# Designing a nanobody against a Psychrobacter tetratricopeptide repeat protein

The target is a tetratricopeptide repeat protein from Psychrobacter, possibly a single domain of it: MTLLITSLIRKTTLFLAAATLSVSAMASDFNQVQREANQGNAIAQAMFGVMYDLSKGVPQDYTKAAVWYEKAANQGLAKSQYNLGVMYANGEGVRQNTATAKEWFGKACDNGNQGGCDTYRKLNQR

The starting nanobody, numbered sequentially along its chain, is: QVQLVESGGGLVQAGGSLRLSCAASGSSVSSNNMGWYRQAPGKQRELVAAITKYGDILYADSVKGRFTLSRDNAKNTVYLQMNSLKPEDTAVYYCNVDRNERYWGQGTQVTVSS

Backbone model:
Amino acid sequence: MTLLITSLIRKTTLFLAAATLSVSAMASDFNQVQREANQGNAIAQAMFGVMYDLSKGVPQDYTKAAVWYEKAANQGLAKSQYNLGVMYANGEGVRQNTATAKEWFGKACDNGNQGGCDTYRKLNQR
Amino acid sequence: QVQLVESGGGLVQAGGSLRLSCAASGSSVSSNNMGWYRQAPGKQRELVAAITKYGDILYADSVKGRFTLSRDNAKNTVYLQMNSLKPEDTAVYYCNVDRNERYWGQGTQVTVSS
């Protein structure tokens, strides 16, 4: 009796949850990352940048991606420091600036990002 | 003159596997954002799996743990390994490269039967 009722409720809940989850998961994932990024979580800030860079749940926007990478980079997240360096080197979402790019690659290197080290070295070649 | 050639789609039973390939020409797979997007009938195109030119990989939540994006720089090709396929994965899968603007392949159909 109780087990049968519970099974029926679980089947109905699973169906509604699955349909709702599909729509809500897209909106919730973006909104959850946005909330955490706005609260200052560096990993969430980097993730929000990647979402704009790859158009996950939002239209692609390199300018917004750069803004969020910079927030994470200013908190010392080496991967975002590297990403921001590449963006300045290429003028993606920001005005191209090799000196600024080199500074970000150096910071990424200091924080353990090998791509930052390799690129910093290349930009220093004589 | 960027060209993308997708292959590996087809019909498969639920629980099965497929491996999609996207051979690129006119653009390097290691220097650009690249990935896979899909569109089911009546739905908008959505991210499946993509990699930034910086090496960040992002998956749709619905495919995490089942799909794996990889690339072979020597062959200038990206792959999507799709395991534990579900009927909900049925869609046309498009390869994409982002080089100043987005370039798309013609798509490959994936159909997952119950």
């Amino acid at each position: 009796m109780t087990l049968l009722i519970t099974s029926l409720i679980r089947k109905t809940t699973l169906f509604l949850a699955a349909a709702t989850l599909s729509v809500s998961a897209m909106a919730s994932d973006f909104n959850q990352v946005q909330r955490e990024a706005n609260q200052g979580n560096a990993i969430a800030q980097a993730m929000f940048g990647v979402m704009y860079d790859l158009s996950k749940g939002v239209p692609q926007d390199y300018t917004k991606a750069a803004v969020w990478y910079e927030k994470a980079a200013n908190q010392g997240l080496a991967k975002s420091q590297y990403n921001l360096g590449v963006m300045y080197a290429n003028g993606e979402g920001v005005r191209q600036n090799t000196a600024t790019a080199k500074e970000w690659f150096g910071k990424a290197c200091d924080n353990g990002n090998q791509g930052g080290c390799d690129t910093y070295r290349k930009l220093n070649q004589r | 003159q960027v060209q993308l050639v997708e292959s590996g789609g087809g019909l498969v039973q639920a629980g099965g596997s497929l491996r999609l390939s996207c051979a690129a020409s006119g653009s390097s797979v290691s220097s650009n954002n690249m990935g896979w997007y899909r569109q089911a009938p009546g739905k908008q195109r959505e991210l499946v799996a993509a990699i930034t030119k910086y090496g960040d990989i992002l998956y749709a939540d619905s495919v995490k743990g089942r799909f794996t994006l990889s690339r072979d720089n020597a062959k200038n090709t990206v792959y999507l390994q799709m395991n534990s396929l579900k009927p909900e994965d049925t869609a046309v899968y498009y390869c994409n490269v982002d080089r100043n603007e987005r370039y798309w392949g013609q798509g490959t159909q994936v159909t997952v039967s119950s």

All structures and binding effects here are computed estimates, which only experiments could confirm.

## A50S and D98E

Is the A50S/D98E variant predicted to be a poorer binder than the starting nanobody?

Yes, far poorer, and the start remains the parent sequence. The binder's Ala50, in CDR2, rests against target Leu54, while its Asp98, in CDR3, hydrogen-bonds to target Gln60 and Tyr62. Serine's hydroxyl may sit badly against a leucine, but the variant yields no reliable pose, and neither swap can be singled out.

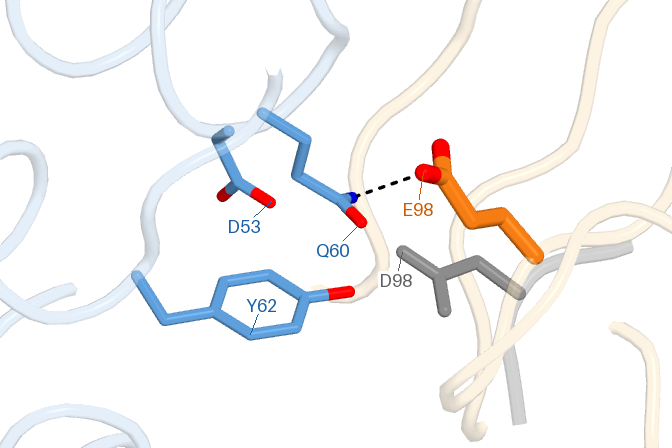
D98E near target Asp53, Gln60 and Tyr62, with the old side chain gray, the new one orange and target residues blue. Dashes in these pictures mark polar contacts in a single prediction; the text follows the consensus of the predictions, so the two can differ.

## D56Y and Y59Q

Is the D56Y/Y59Q variant expected to keep, gain or lose binding?

It is likely to lose a great deal, and is dropped. In CDR2, Asp56 touches target Val50, forms a salt bridge with Lys79 and hydrogen-bonds to Asn83. The binder's Tyr59 bonds through its backbone to target Lys56. A bulky, neutral tyrosine at 56 cannot keep the salt bridge, a plausible cause, though no dependable pose emerges to check.

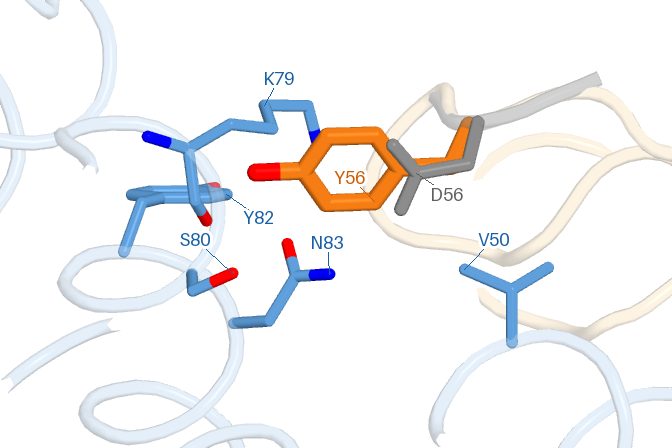
D56Y laid onto the parent's pose, near target Val50, Lys79 and Asn83.

## S31F and R99M

Is S31F with R99M a gain-of-affinity change in the model?

No, predicted affinity is about the same, so the parent sequence stays. Neither position 31 in CDR1 nor 99 in CDR3 holds a steady target contact, before or after. The new hydrophobic side chains apparently find nothing to grip.

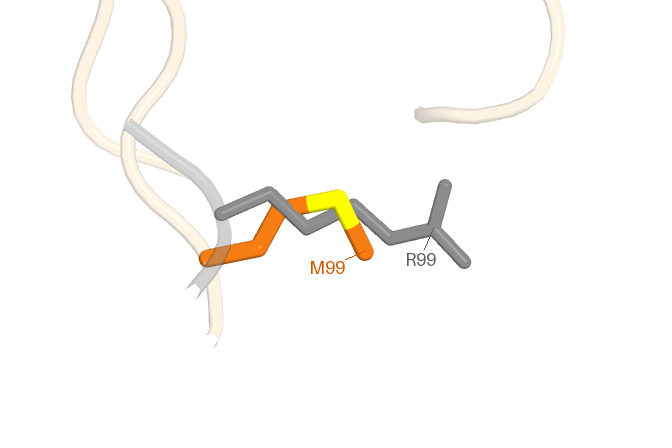
R99M, with no target residue close enough to draw.

## M34A and D98E

Does M34A with D98E favour predicted binding or disfavour it?

It favours it, and this variant becomes the parent sequence. Position 34 in CDR1 makes no lasting target contact as methionine or alanine. Glu98 keeps aspartate's hydrogen bonds to target Gln60 and Tyr62, while the binder's Lys53 stops packing against target Val86. These contacts do not explain the gain. Since glutamate is acceptable here, A50S becomes the likelier cause of the earlier loss.

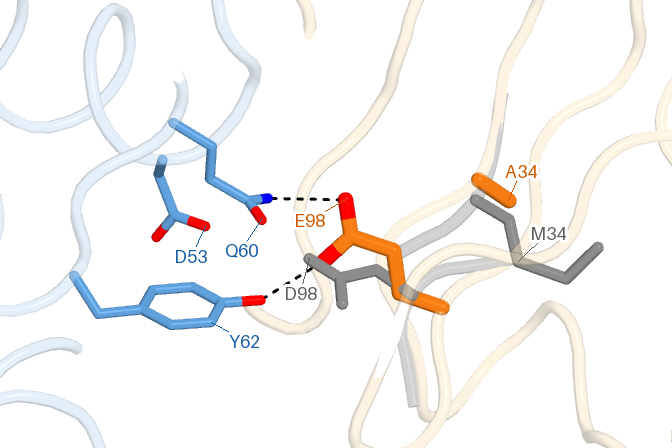
D98E and M34A, with target Asp53, Gln60 and Tyr62.

## S31V and R99S

Would S31V with R99S disrupt binding in the model?

Yes, severely, and the pair is discarded. Ser31 and Arg99 have no steady partners on the target, yet the variant cannot be placed with confidence. The contacts offer no explanation. Both sites tolerated other swaps earlier, so any effect on loop shape may depend on the replacement or the surrounding sequence.

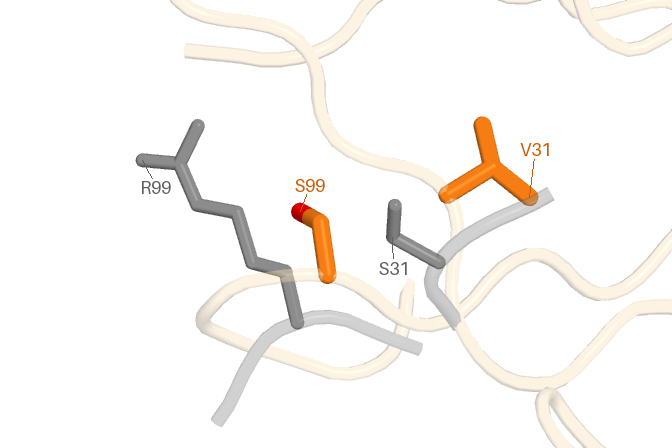
S31V and R99S laid onto the parent's pose, with no target residue close enough to draw.

## I51F and Y54L

Could you say whether I51F with Y54L is predicted to be a favourable change?

No, it is strongly unfavourable and is not kept. In CDR2, Ile51 grazes target Leu54, a touch that phenylalanine loses. The binder's Tyr54 lies against target Tyr69, Tyr82, Asn83 and Val86, with a backbone hydrogen bond to Lys79. Leucine instead meets Ala46, Val50, Tyr69 and Asn83, and lacks that bond.

The pose shifts. The binder's Lys53 gains a salt bridge to target Asp53, and its Thr52 moves from Asp53 to Val50, but its Asp56 loses Val50 and Asn83. The new contacts seem a poor trade, whichever swap drives the movement.

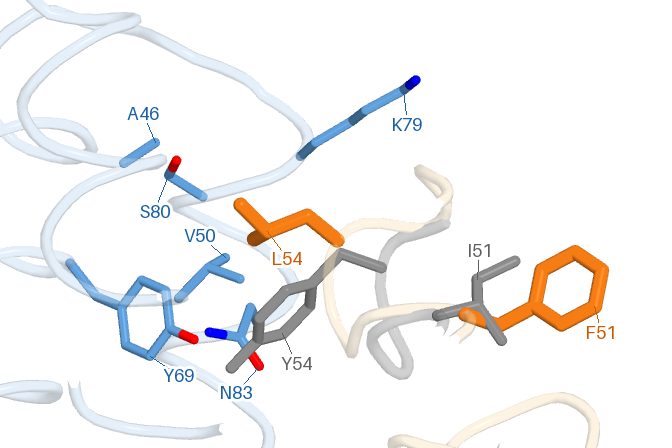
Y54L and I51F, with the old binder laid onto the new pose near target Ala46, Val50, Tyr69 and Asn83.

## I51P and R102K

Is the I51P/R102K variant modelled as a poorer binder than the parent sequence?

Yes, much poorer, so it is set aside. Ile51 only brushes target Leu54, and Arg102 in CDR3 lightly touches target Leu54, Ser55 and Gln60. No trustworthy pose results. Proline could distort the strand entering CDR2, and lysine offers fewer hydrogen-bond donors than arginine, so either might contribute.

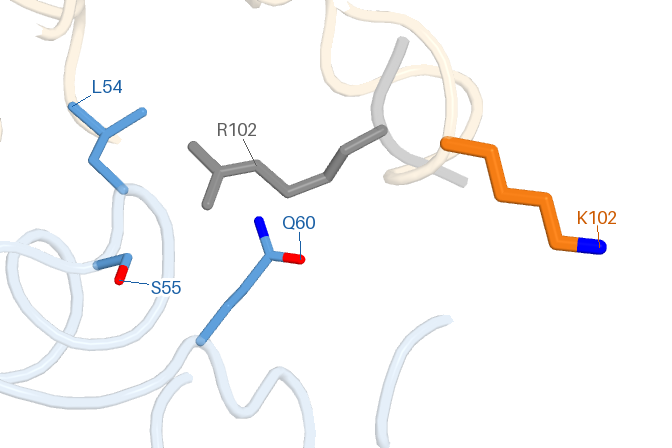
R102K laid onto the parent's pose, near target Leu54, Ser55 and Gln60.

## N33Q

Should the N33Q variant be expected to keep, gain or lose binding?

It is likely to lose binding, and Asn33 stays. This CDR1 asparagine hydrogen-bonds to both the side chain and backbone of target Asp53 and packs against Leu54. Glutamine keeps only the packing. Its extra methylene probably carries the amide out of bonding position.

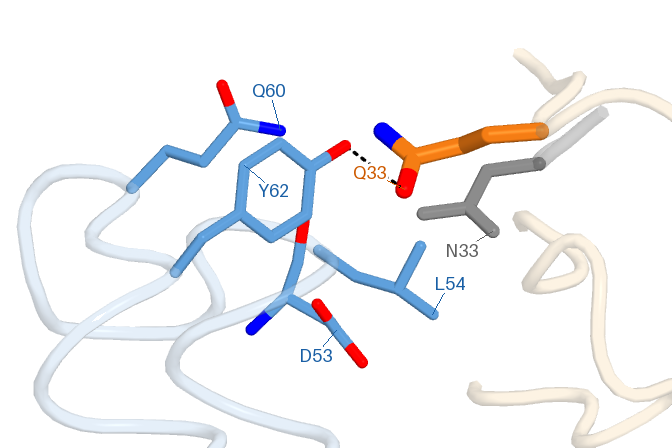
N33Q beside target Asp53 and Leu54.

## L58V

Is L58V a gain-of-affinity swap by prediction?

No, it sharply reduces computed affinity and is rejected. Leu58 in CDR2 nestles among target Val50, Met51, Leu54 and Lys56, whereas valine reaches only Leu54. This largely hydrophobic patch seems to need leucine's length as well as its nonpolar character.

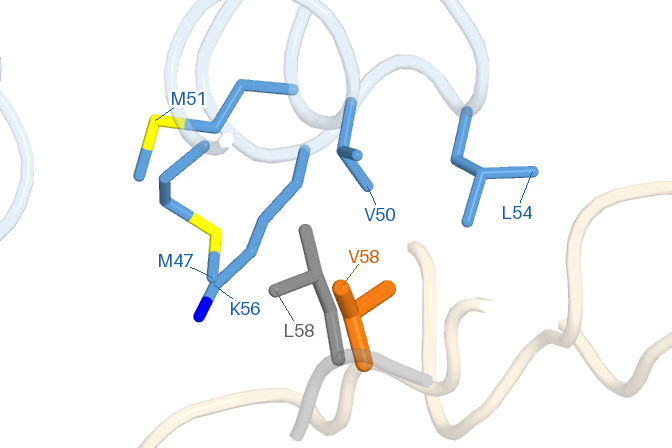
L58V among target Met47, Val50, Met51, Leu54 and Lys56.

## Y59R and R102H

Does the model have Y59R with R102H favouring binding or disfavouring it?

Disfavouring it, so the parent sequence is unchanged. Arg59 preserves tyrosine's backbone hydrogen bond to target Lys56. His102 exchanges arginine's light touches on target Leu54, Ser55 and Gln60 for a hydrogen bond to Gln60, and the binder's Glu98 gains packing against target Tyr62. The loss is not evident from these contacts.

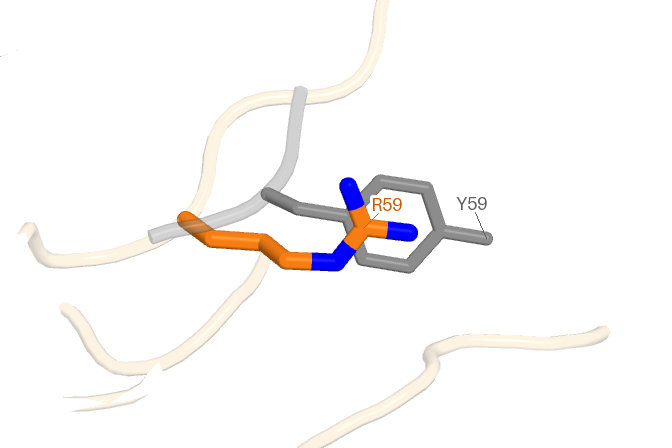
Y59R, with no target residue close enough to draw.

## Y59R and N100G

Would Y59R with N100G be expected to disrupt binding?

No, it enhances predicted binding, giving a new parent sequence. Arg59 again keeps the backbone bond to target Lys56, and position 100 in CDR3 has no steady contact before or after. Elsewhere, the binder's Asn33 gains a hydrogen bond to target Tyr62, and its Arg102 gains one to Ser55. Glycine may let CDR3 settle more comfortably, though neither swap is tested alone. The result also casts suspicion on R102H in the previous variant.

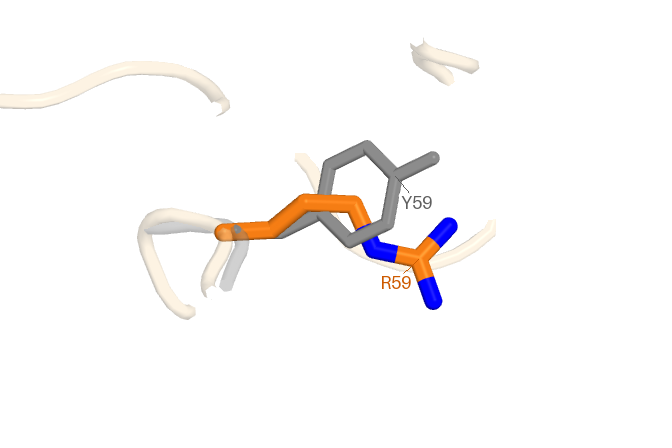
Y59R, with the old binder laid onto the new pose and no target residue close enough to draw.

## G55E and I57N

Is G55E with I57N a favourable change for modelled binding?

No, it is very unfavourable, and neither swap is carried forward. Gly55 and Ile57 make no steady target contact, and the variant finds no convincing pose. They flank the binder's Asp56, however, and glycine permits turns that other residues resist, so a distorted CDR2 is one possible explanation.

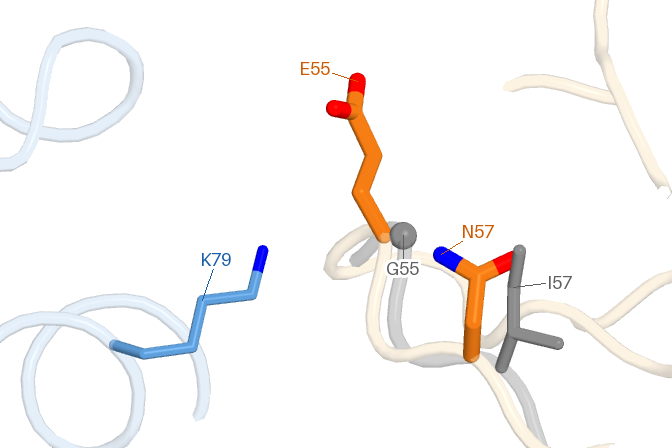
G55E and I57N near target Lys79.

## I51L

Is the I51L variant computed to be a poorer binder than the parent sequence?

Yes, poorer, and isoleucine remains. Both side chains merely skim target Leu54, so the contacts do not account for the difference. Isoleucine's branching close to the backbone may better support CDR2 from within the nanobody.

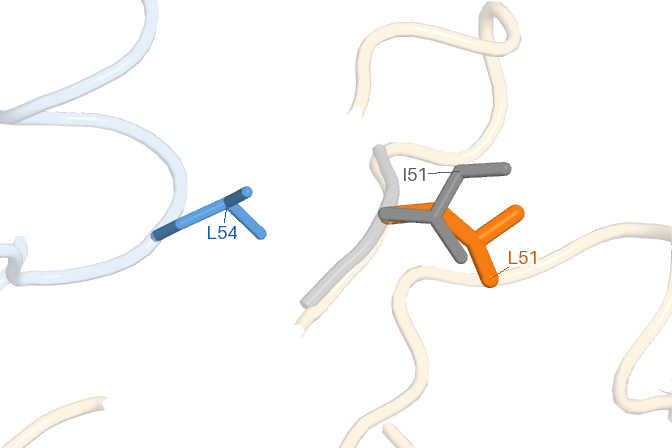
I51L near target Leu54.

## E98D and G100N

Is the E98D/G100N variant, which restores two starting residues, expected to keep, gain or lose binding?

It is likely to lose heavily, so Glu98 and Gly100 stay. Glutamate hydrogen-bonds to target Gln60 and Tyr62, but aspartate now only grazes Tyr62. Position 100 still has no steady partner, and the bonds from binder Asn33 to target Tyr62 and binder Arg102 to target Ser55 disappear. Aspartate did reach both partners in the starting nanobody, so glutamate's extra length may matter only in this altered setting. The two reversions cannot be separated.

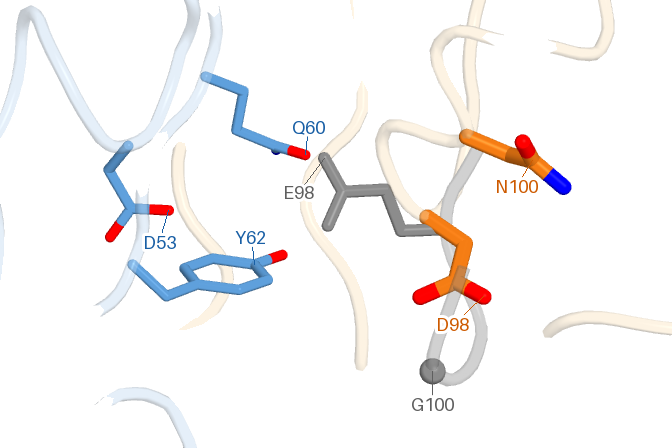
E98D and G100N, with target Asp53, Gln60 and Tyr62.

## Y54T

Is Y54T a gain-of-affinity swap in the model?

Yes, predicted affinity improves, and the variant becomes the parent sequence. Threonine keeps tyrosine's backbone bond to target Lys79 and its packing against Tyr82, Asn83 and Val86, while adding side-chain hydrogen bonds to Lys79 and Asn83. A hydroxyl close to the backbone appears to suit these polar helix residues, something leucine could not offer. That seems to outweigh losing the contact with target Tyr69 and the bond from binder Asn33 to target Tyr62.

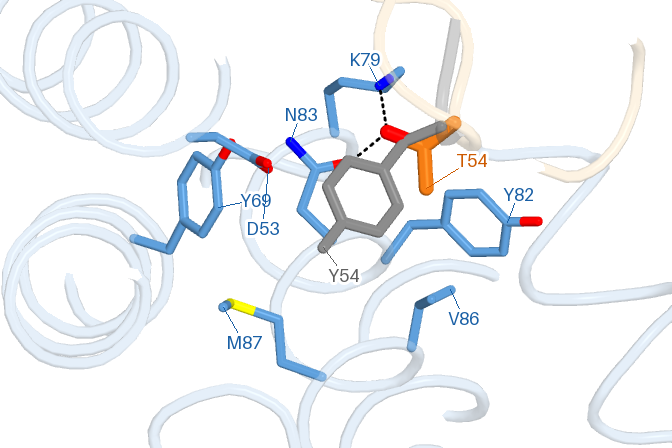
Y54T among target Tyr69, Lys79, Tyr82, Asn83 and Val86.

## I51L alongside Thr54

With Thr54 in place, does I51L favour computed binding or disfavour it?

It strongly disfavours it and is again left out. Ile51 still has only a glancing contact with target Leu54, yet leucine now leaves no credible pose. Every variant that replaces this isoleucine fares worse, which suggests a structural role in CDR2.

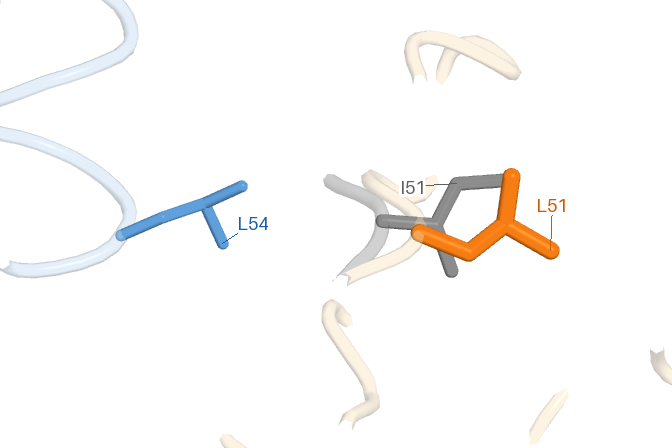
I51L laid onto the parent's pose, near target Leu54.

## N33S

Would N33S disrupt predicted binding?

Yes, badly, and the parent sequence stands. Asn33 hydrogen-bonds to target Asp53 and leans on Leu54, while the serine variant gives no reliable pose. With glutamine apparently too long and serine perhaps too short, asparagine seems to have the reach this site needs.

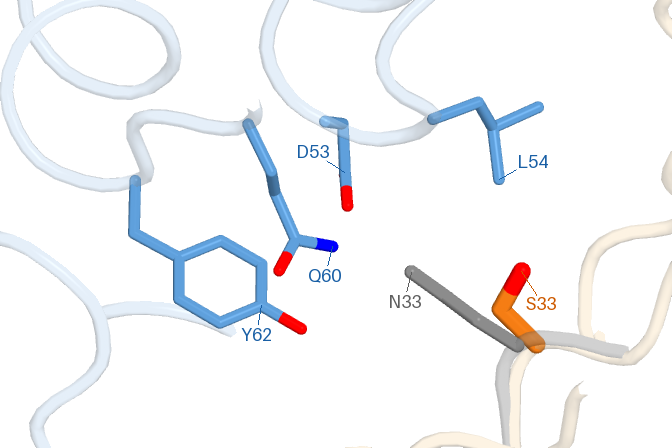
N33S laid onto the parent's pose, near target Asp53 and Leu54.

## What the predictions favour

The best design carries M34A, Y54T, Y59R, D98E and N100G. It has a confidently modelled interface and is predicted to bind far better than the start.

Its sequence is: QVQLVESGGGLVQAGGSLRLSCAASGSSVSSNNAGWYRQAPGKQRELVAAITKTGDILRADSVKGRFTLSRDNAKNTVYLQMNSLKPEDTAVYYCNVERGERYWGQGTQVTVSS

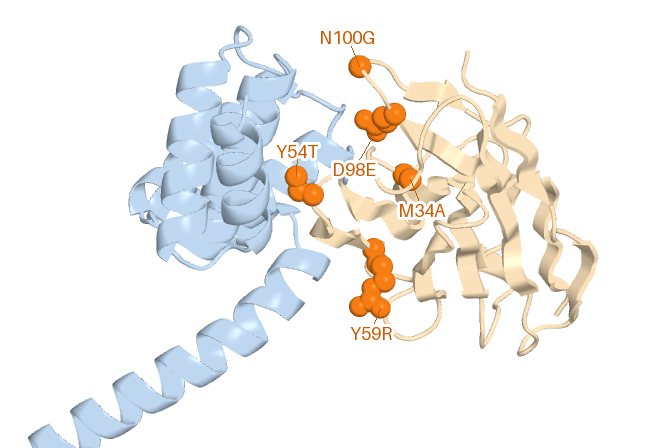
The final complex, with the target pale blue, the binder pale orange and side chains that differ from the start as orange spheres.

The predictions favour close packing around target Leu54, supplied by the binder's Asn33, Leu47, Ala50, Thr52 and Leu58, with Tyr37 bonding to its backbone. Binder position 58 needs leucine's reach to cover target Met47, Val50 and Met51 as well.

Around this centre, they favour polar side chains of the right length. The binder's Asn33 meets target Asp53, its small hydroxyl-bearing Thr54 and acidic Asp56 engage Lys79 and Asn83, and its Glu98 reaches Gln60 and Tyr62. Salt bridges join binder Lys53 to target Glu92 and binder Asp61 to target Lys56, which also bonds to the backbone of binder Arg59.

The clearest changes to avoid are shortening Leu58, resizing Asn33 and replacing Ile51. Paired swaps also counsel caution at Ala50, Gly55, Asp56, Ile57 and Arg102. Even binder residues with little or no target contact can change predicted binding greatly, perhaps by shaping the loops that do the gripping.